The target is a transcription regulator PadR N-terminal domain-containing protein from Pseudomonadota.

Target sequence: MQRRFAFGGRRGPDGVHHGHDGPGHDGPGHGGRGHGHGRFRGGRLRRLLEHGDLRLLVLHLIAEKPRHGYEIIKAIEDLAGGAYAPSPGVVYPTLAMLEDLGQVTGTTEGSRKSFTLTAEGTEALTANRKAVDTILERIGQEQAHEPALPVIRAMENLKTALRLKRGSGAISPAVAREIAALIDQAARSIEEL

Starting minibinder sequence: SMTLAEFVQKYKPAMGVADILMILRRIIAQYGERMYEDGKKVLEMIRDKLTPEQKEMRQQILESLKNGDYDKAIQQIKELIQNLFEQDAANQ

Predicted complex (target, then binder):
Amino acid sequence: MQRRFAFGGRRGPDGVHHGHDGPGHDGPGHGGRGHGHGRFRGGRLRRLLEHGDLRLLVLHLIAEKPRHGYEIIKAIEDLAGGAYAPSPGVVYPTLAMLEDLGQVTGTTEGSRKSFTLTAEGTEALTANRKAVDTILERIGQEQAHEPALPVIRAMENLKTALRLKRGSGAISPAVAREIAALIDQAARSIEEL
Amino acid sequence: SMTLAEFVQKYKPAMGVADILMILRRIIAQYGERMYEDGKKVLEMIRDKLTPEQKEMRQQILESLKNGDYDKAIQQIKELIQNLFEQDAANQ
Repeated sequence: MQRRFAFGGRRGPDGVHHGHDGPGHDGPGHGGRGHGHGRFRGGRLRRLLEHGDLRLLVLHLIAEKPRHGYEIIKAIEDLAGGAYAPSPGVVYPTLAMLEDLGQVTGTTEGSRKSFTLTAEGTEALTANRKAVDTILERIGQEQAHEPALPVIRAMENLKTALRLKRGSGAISPAVAREIAALIDQAARSIEEL
Repeated sequence: SMTLAEFVQKYKPAMGVADILMILRRIIAQYGERMYEDGKKVLEMIRDKLTPEQKEMRQQILESLKNGDYDKAIQQIKELIQNLFEQDAANQ
């Protein structure tokens, strides 16, 4: 039996079914609840963005540079300091809508599809500049509540870089020494803060 | 609501092969159980766009999904994506 998902669906007005629930991390009591699945950290951003503001945020990100759909997901996650990442089931329908409106153009770029801003997309951003600025301000306010999130994100990036390096085959002794030196230097620099 | 295969089919015009594989990888990481049938359909949609080497990698992914080895499938999908990116760079 194939699993069914709520891809691309926008919820009705009450908000209960939109938004993808991760697995519950909470026990029966309230002491463990609300810490693992984005209640206060990501829930406000998810509601804000998935009620219509995602279109403008996506346009803004494409205006900075051409992007693939997964780069947009990553860029939004980075903007939110790791507290929120939209699903492909929200981002790809948004991209399809923007392309239908003529505000972005998709071009196949090898194995990925890249999106660029059109003149009409530029006009839409200009007309909605205040709304875009408000979205970015709200995201920045959420990051200010979580000052460790940039450190957490940087550690995840480091872990990924190391995993990719090891997954490409054996690391030479010279490369291993250089990686160790970089990490040791970062640790020493952090101690001086 | 829809299956992953139905979603990919509907929104393929917004996706390249690697984009589809990234979506598959993410969904397997979230829902691994019962993803063999959806994974099989999605992997079939891209088969004809793959080189013979990449088709072998695709088959290894299918075997891992069939055996319920989702961590292995996730890593193998990543390797296929990396192979696609290397091909993209070589063709530029």

All structures here are computed models, and all binding outcomes are predictions drawn from them, not measurements.

## Mutant 1: G16L and I27V

The main finding for G16L with I27V is that the pair greatly weakens the predicted interaction. In the starting design, binder loop residue G16 lightly touches target S111, R112 and K113, while binder I27 rests against target F5. The mutant has no reliable modelled pose. Leucine may crowd the loop, but its effect cannot be separated from that of I27V. The starting design remains the current lead.

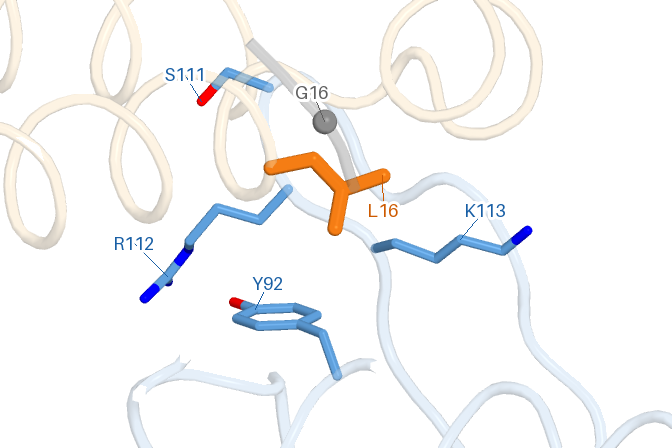
G16L is overlaid on the earlier pose, with the old residue gray, the new one orange, and target Y92, S111, R112 and K113 blue. These views use one predicted model apiece and draw its polar contacts as dashes; only those that persist from model to model count as bonds in the text.

## Mutant 2: L4P and D38E

The binder with L4P and D38E is predicted to underperform the current lead by a wide margin. Binder L4 only grazes target R3, F5 and F7, and binder D38 lies against target Q2. The mutant cannot be placed with confidence, possibly because proline disturbs the start of binder helix 1.

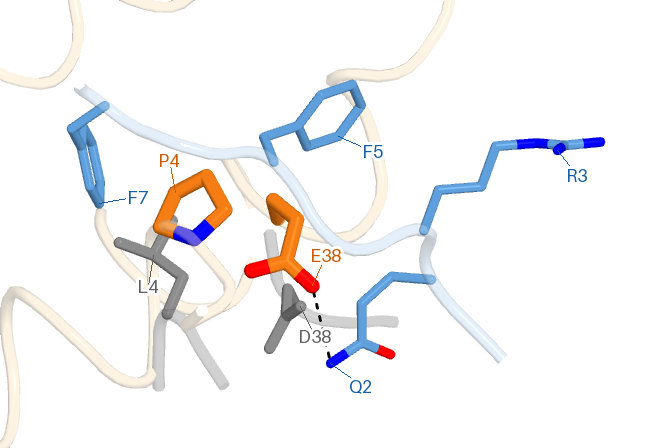
L4P and D38E are shown with target Q2, R3, F5 and F7.

## Mutant 3: E6Y and D88Y

With E6Y and D88Y, predicted binding goes down sharply. In the current lead, binder E6 forms a salt bridge with target R4, and binder D88 sits against target G110 and S111, hydrogen bonding to the latter. No dependable pose emerges for the mutant. Tyrosine removes the charge and adds bulk at both sites, and either change could be responsible.

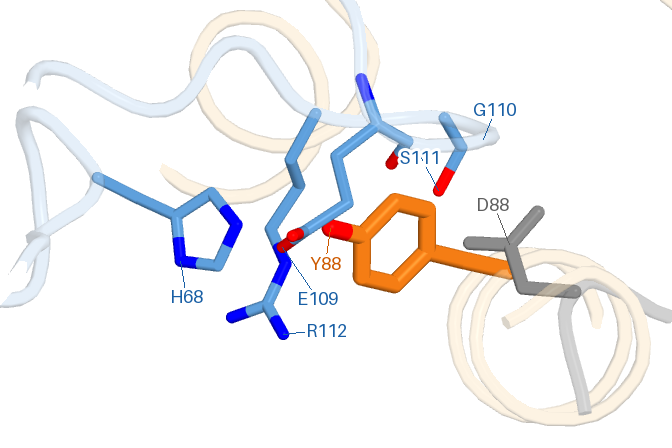
D88Y is overlaid on the earlier pose near target H68 and E109 through R112.

## Mutant 4: Y11Q and F85Y

Given Y11Q and F85Y, the mutant is expected to fall far short of the current lead in binding. Binder Y11 covers target P93 and A96, and binder F85 leans on target R112. The mutant's placement is uncertain. Losing an aromatic ring over a nonpolar patch of target helix is a plausible cause, although F85Y may contribute.

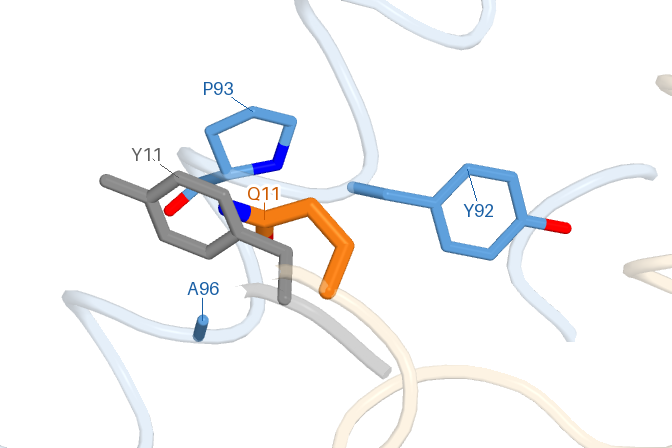
Y11Q is shown with target Y92, P93 and A96.

## Mutant 5: R26L and E37A

Following R26L and E37A, the complex shows severely impaired predicted binding. Beforehand, R26 in binder helix 2 contacts target P88, and E37 in binder helix 3 just reaches target Q2. The mutant yields no trustworthy pose, and these modest contacts do not explain so large a loss.

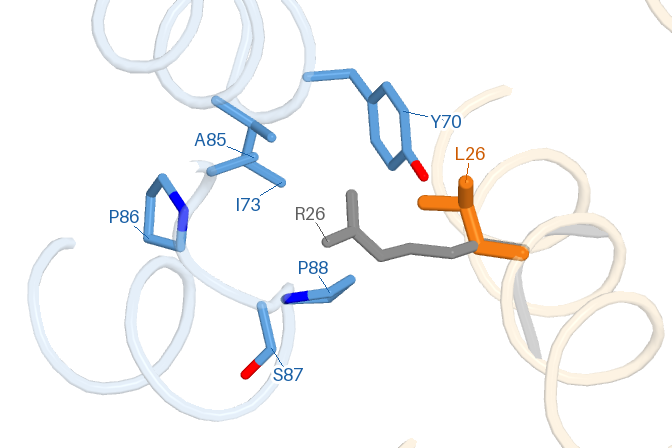
R26L is overlaid on the earlier pose near target Y70, I73 and A85 through P88.

## Mutant 6: E33I and L84Y

E33I with L84Y seems to hurt modelled binding badly. Binder E33 has only marginal contact with target R3, whereas L84 in binder helix 5 sits against target S111. The new contacts cannot be assigned reliably. Tyrosine may be too large beside that target loop, but the pairing leaves this untested.

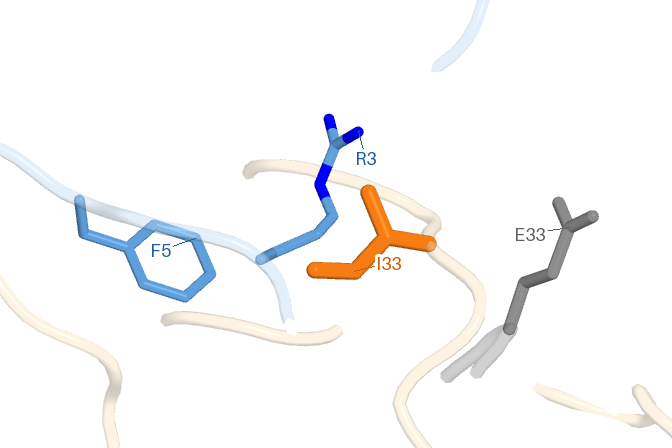
E33I is shown with target R3 and F5.

## Mutant 7: E6Y and M15W

The key point about E6Y with M15W is that it greatly weakens the computed interaction. E6Y again removes the charge that pairs with target R4, and M15W puts a bulky, rigid ring where a flexible binder methionine meets target Y92. No convincing pose results. The repeated loss with E6Y suggests that the salt bridge matters, though a second mutation is present each time.

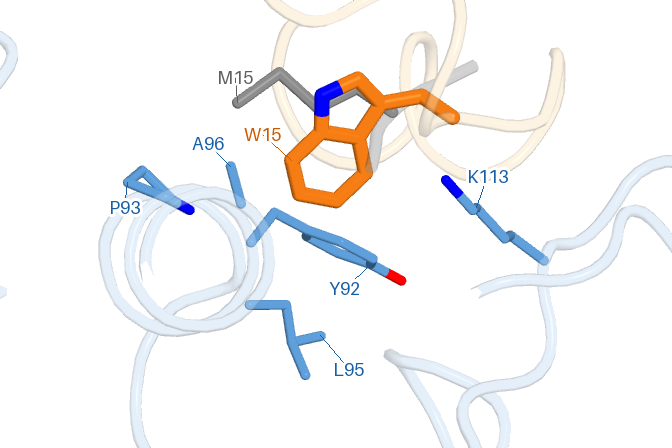
M15W is shown with target Y92, P93, L95, A96 and K113.

## Mutant 8: E6K and F7R

The binder carrying E6K and F7R heavily underperforms the current lead in predicted binding. Binder F7 normally fits against target F7, G89 and P93, a nonpolar surface poorly suited to arginine. Lysine at binder position 6 would also face the like charge of target R4. Either mismatch could explain why the mutant has no well-defined pose.

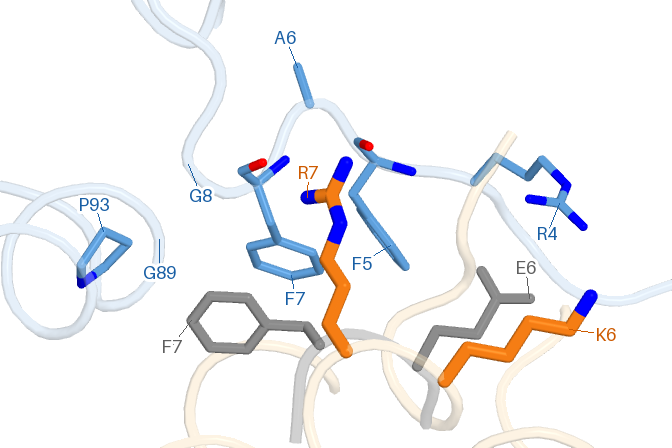
E6K and F7R are overlaid on the earlier pose near target R4 through G8, G89 and P93.

## Mutant 9: P13D and M22I

With P13D and M22I, computed binding drops steeply. The backbone of binder P13 hydrogen bonds to target K113, and binder M22 lies against target Y70. The mutant's position on the target is unresolved. Replacing proline may loosen the loop that presents the backbone bond, although the two mutations are not separated here.

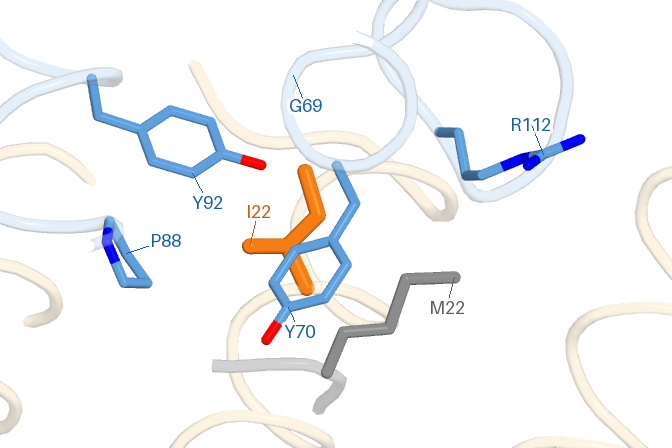
M22I is overlaid on the earlier pose near target Y70, P88, Y92 and R112.

## Mutant 10: D38I and Q82N

Given D38I and Q82N, the mutant is expected to bind far less well than the current lead. Binder D38 contacts target Q2, while binder Q82 has no consistent partner on the target. The mutant gives no reliable pose, and the original contacts offer little explanation.

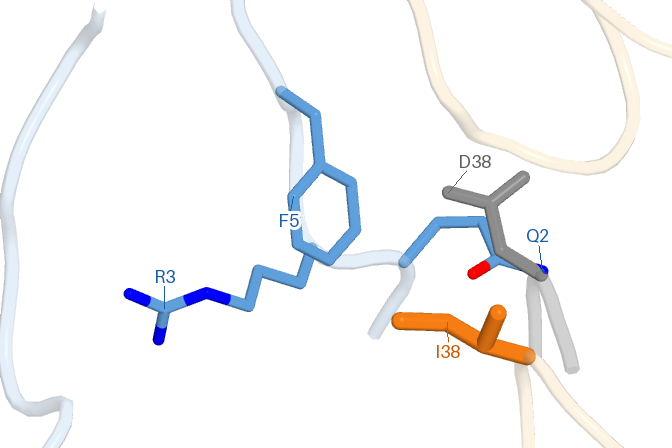
D38I is shown with target Q2, R3 and F5.

## Mutant 11: M22V and K41Q

After M22V and K41Q, the modelled complex shows greatly impaired binding. Binder M22 reaches target Y70, and binder K41 only brushes target Q2. Valine may be too short to maintain the Y70 contact, but there is no dependable pose to confirm this. The starting design is still the current lead.

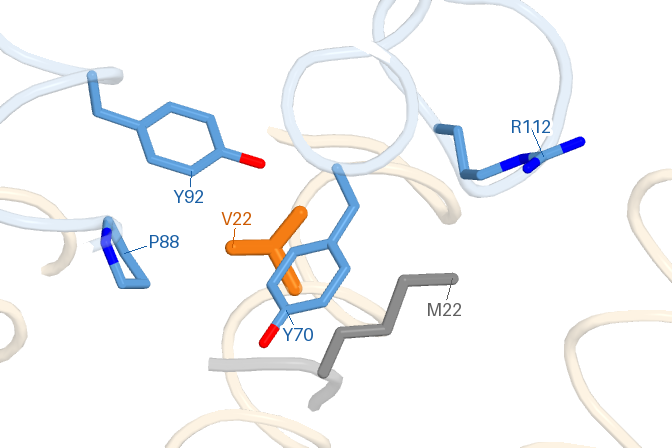
M22V is overlaid on the earlier pose near target Y70, P88, Y92 and R112.

## Mutant 12: Q30E and F85E

Q30E with F85E appears to help predicted binding. Where binder F85 simply rests against target R112, E85 forms a salt bridge with it, and binder D19 gains a salt bridge to the same arginine. Binder position 30 stays peripheral, exchanging a faint contact with target H20 for faint ones with D26 and G27. Elsewhere, binder F7 picks up target P88, and binder D38 leaves target Q2.

Better charge pairing around target R112 is the likeliest explanation, although neither mutation is tested alone. Both are carried forward in the new current lead.

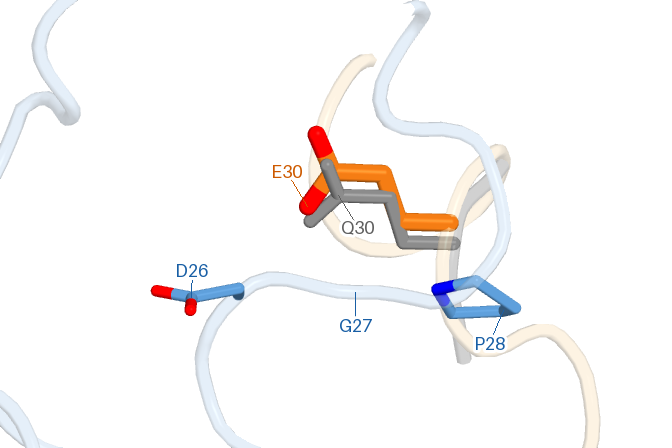
Q30E is shown with target D26, G27 and P28, with the old binder overlaid on the new pose.

## Mutant 13: E6S and D88N

The central result for E6S with D88N is a much weaker predicted interaction. Serine cannot reproduce the salt bridge from binder E6 to target R4. Asparagine keeps the size of binder D88 but lacks its charge, which may weaken hydrogen bonding to target S111. The mutant cannot be positioned reliably, and neither mutation is kept.

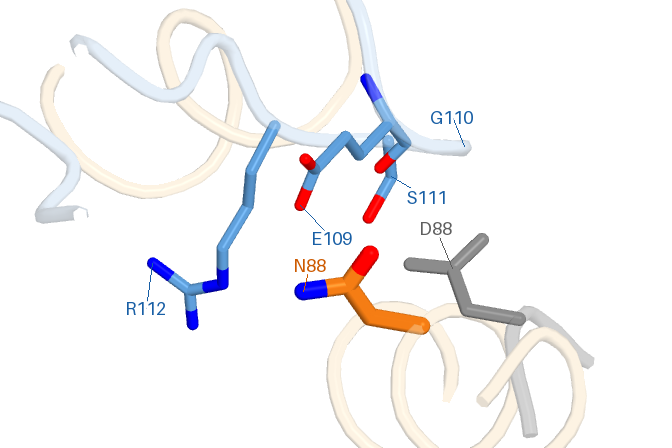
D88N is overlaid on the earlier pose near target E109 through R112.

## Mutant 14: A14L and R26E

The binder with A14L and R26E is predicted to outbind the current lead. Binder loop residue A14 only skims target Y92, K113 and F115, whereas L14 nestles against Y92, L95, A96 and F115. Binder E26 gives up the arginine's contact with target P88 and merely grazes target H30. Binder F7 gains target Y92 and loses P93, and the salt bridge from binder D19 to target R112 disappears.

Leucine probably fills a hydrophobic site that alanine is too small to occupy, though R26E may share the credit. This mutant becomes the current lead.

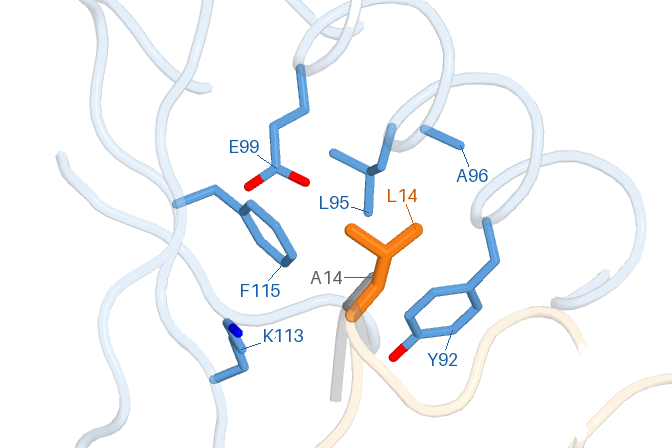
A14L is shown with target Y92, L95, A96, E99, K113 and F115.

## Mutant 15: L14R and D88N

With L14R and D88N, predicted binding falls sharply. Binder R14 still contacts target Y92, A96 and F115 and adds salt bridges to E99 and D100, but it loses L95. Binder N88 retains contact with target G110 and a hydrogen bond to S111, but no longer packs against that serine or bonds to its backbone.

New salt bridges thus do not guarantee a gain. A charge may be costly in the hydrophobic site, and D88N, present in two large predicted losses, is also suspect. Neither mutation is kept.

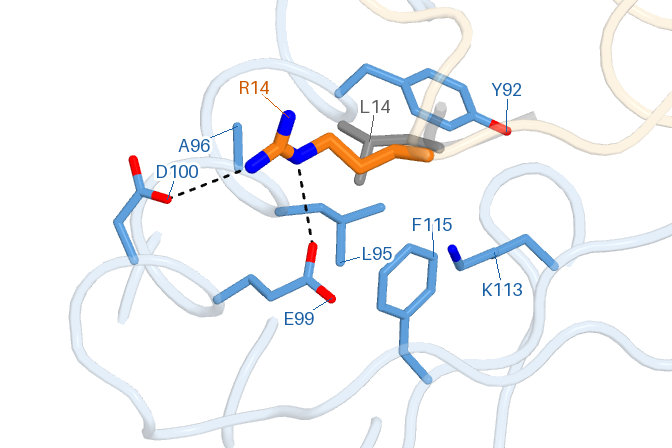
L14R is shown with target Y92, L95, A96, E99, D100 and F115.

## Mutant 16: M22I and I27A

Given M22I and I27A, the mutant is expected to surpass the current lead in binding. Binder I22 keeps the methionine's contact with target Y70 but not with R112, and binder D19 regains its salt bridge to that arginine. Binder I27 lies against target F5 and F7, while A27 scarcely reaches F7. The backbone hydrogen bond of binder M2 shifts from target F5 to F7, and binder T3 loses target Q2.

Isoleucine may leave target R112 freer to pair, and alanine may let the target's N-terminal segment resettle. Both mutations enter the current lead. Because M22I also occurs in mutant 9, that loss probably reflects P13D or the different background.

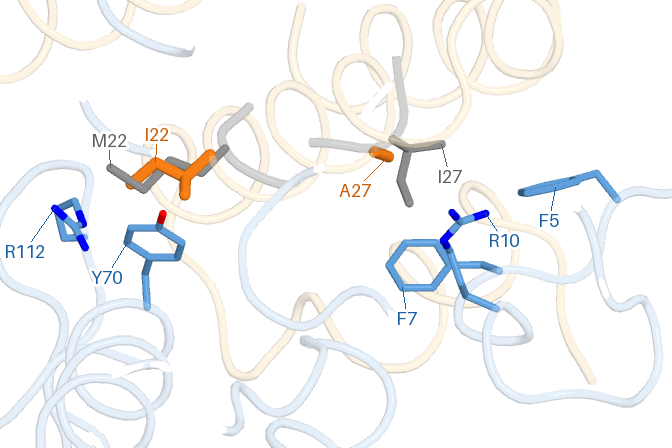
M22I and I27A are shown with target F5, F7, R10, Y70 and R112.

## Mutant 17: T3S and I23V

Following T3S and I23V, the complex shows essentially unchanged predicted binding. Binder position 3 makes only glancing contacts as either residue. Binder I23 contacts target P88 and Y92, while V23 contacts target F7 and P88, and binder F7 regains target P93. These exchanges may roughly cancel, and the current lead is retained.

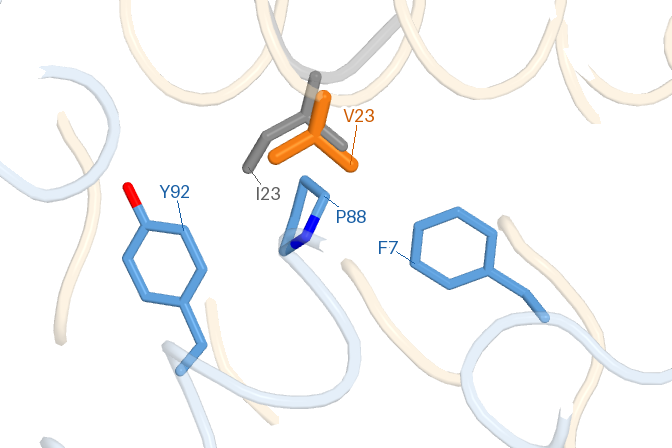
I23V is shown with target F7, P88 and Y92.

## Overall design and target preferences

The best design is mutant 16, which carries A14L, M22I, R26E, I27A, Q30E and F85E and is predicted to bind far better than the starting design.

Final sequence: SMTLAEFVQKYKPLMGVADILIILREAIAEYGERMYEDGKKVLEMIRDKLTPEQKEMRQQILESLKNGDYDKAIQQIKELIQNLEEQDAANQ

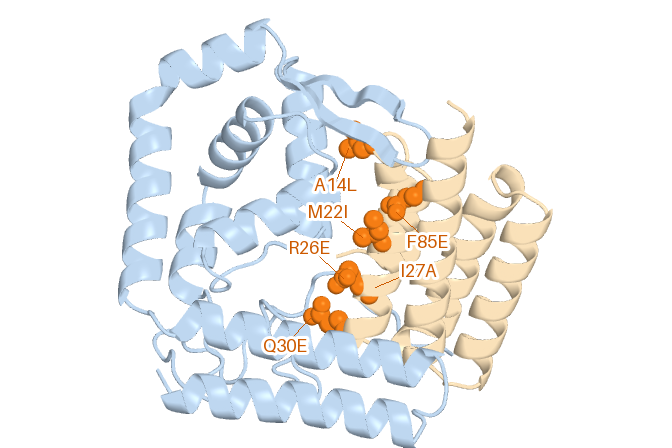
The whole final complex is shown with the target pale blue, the binder pale orange, and side chains that differ from the start as orange spheres.

The final interface is modelled with confidence. In it, binder E26 hydrogen bonds to target Y70. Binder D71 forms salt bridges with target R163 and R166, and binder Q75 and K78 lie against target L164, although no mutant tests these helix 5 positions.

Because the mutations come in pairs, preferences at single positions are inferences. The predictions favor nonpolar coverage of the target surface from P88 to A96, together with F115. On the binder, this means leucine at 14, aromatic rings at 7 and 11, and methionine at 15. Isoleucine at binder position 22 suits target Y70, position 23 appears to accept isoleucine or valine, and alanine suffices at 27.

The predictions also favor acidic binder side chains at the polar sites: E6 for target R4, D19 and E85 for target R112, and D88 for target S111. Backbone hydrogen bonds support this arrangement, linking binder M2 to target F7, binder P13 to target K113, and binder V17 and A18 to target S111.

The binder changes to avoid are those that accompany large predicted losses, chiefly removing the acid at 6 or 88, placing arginine at 7 or 14, losing the ring at 11, replacing P13, introducing proline at 4, and adding bulk at 15, 16 or 84.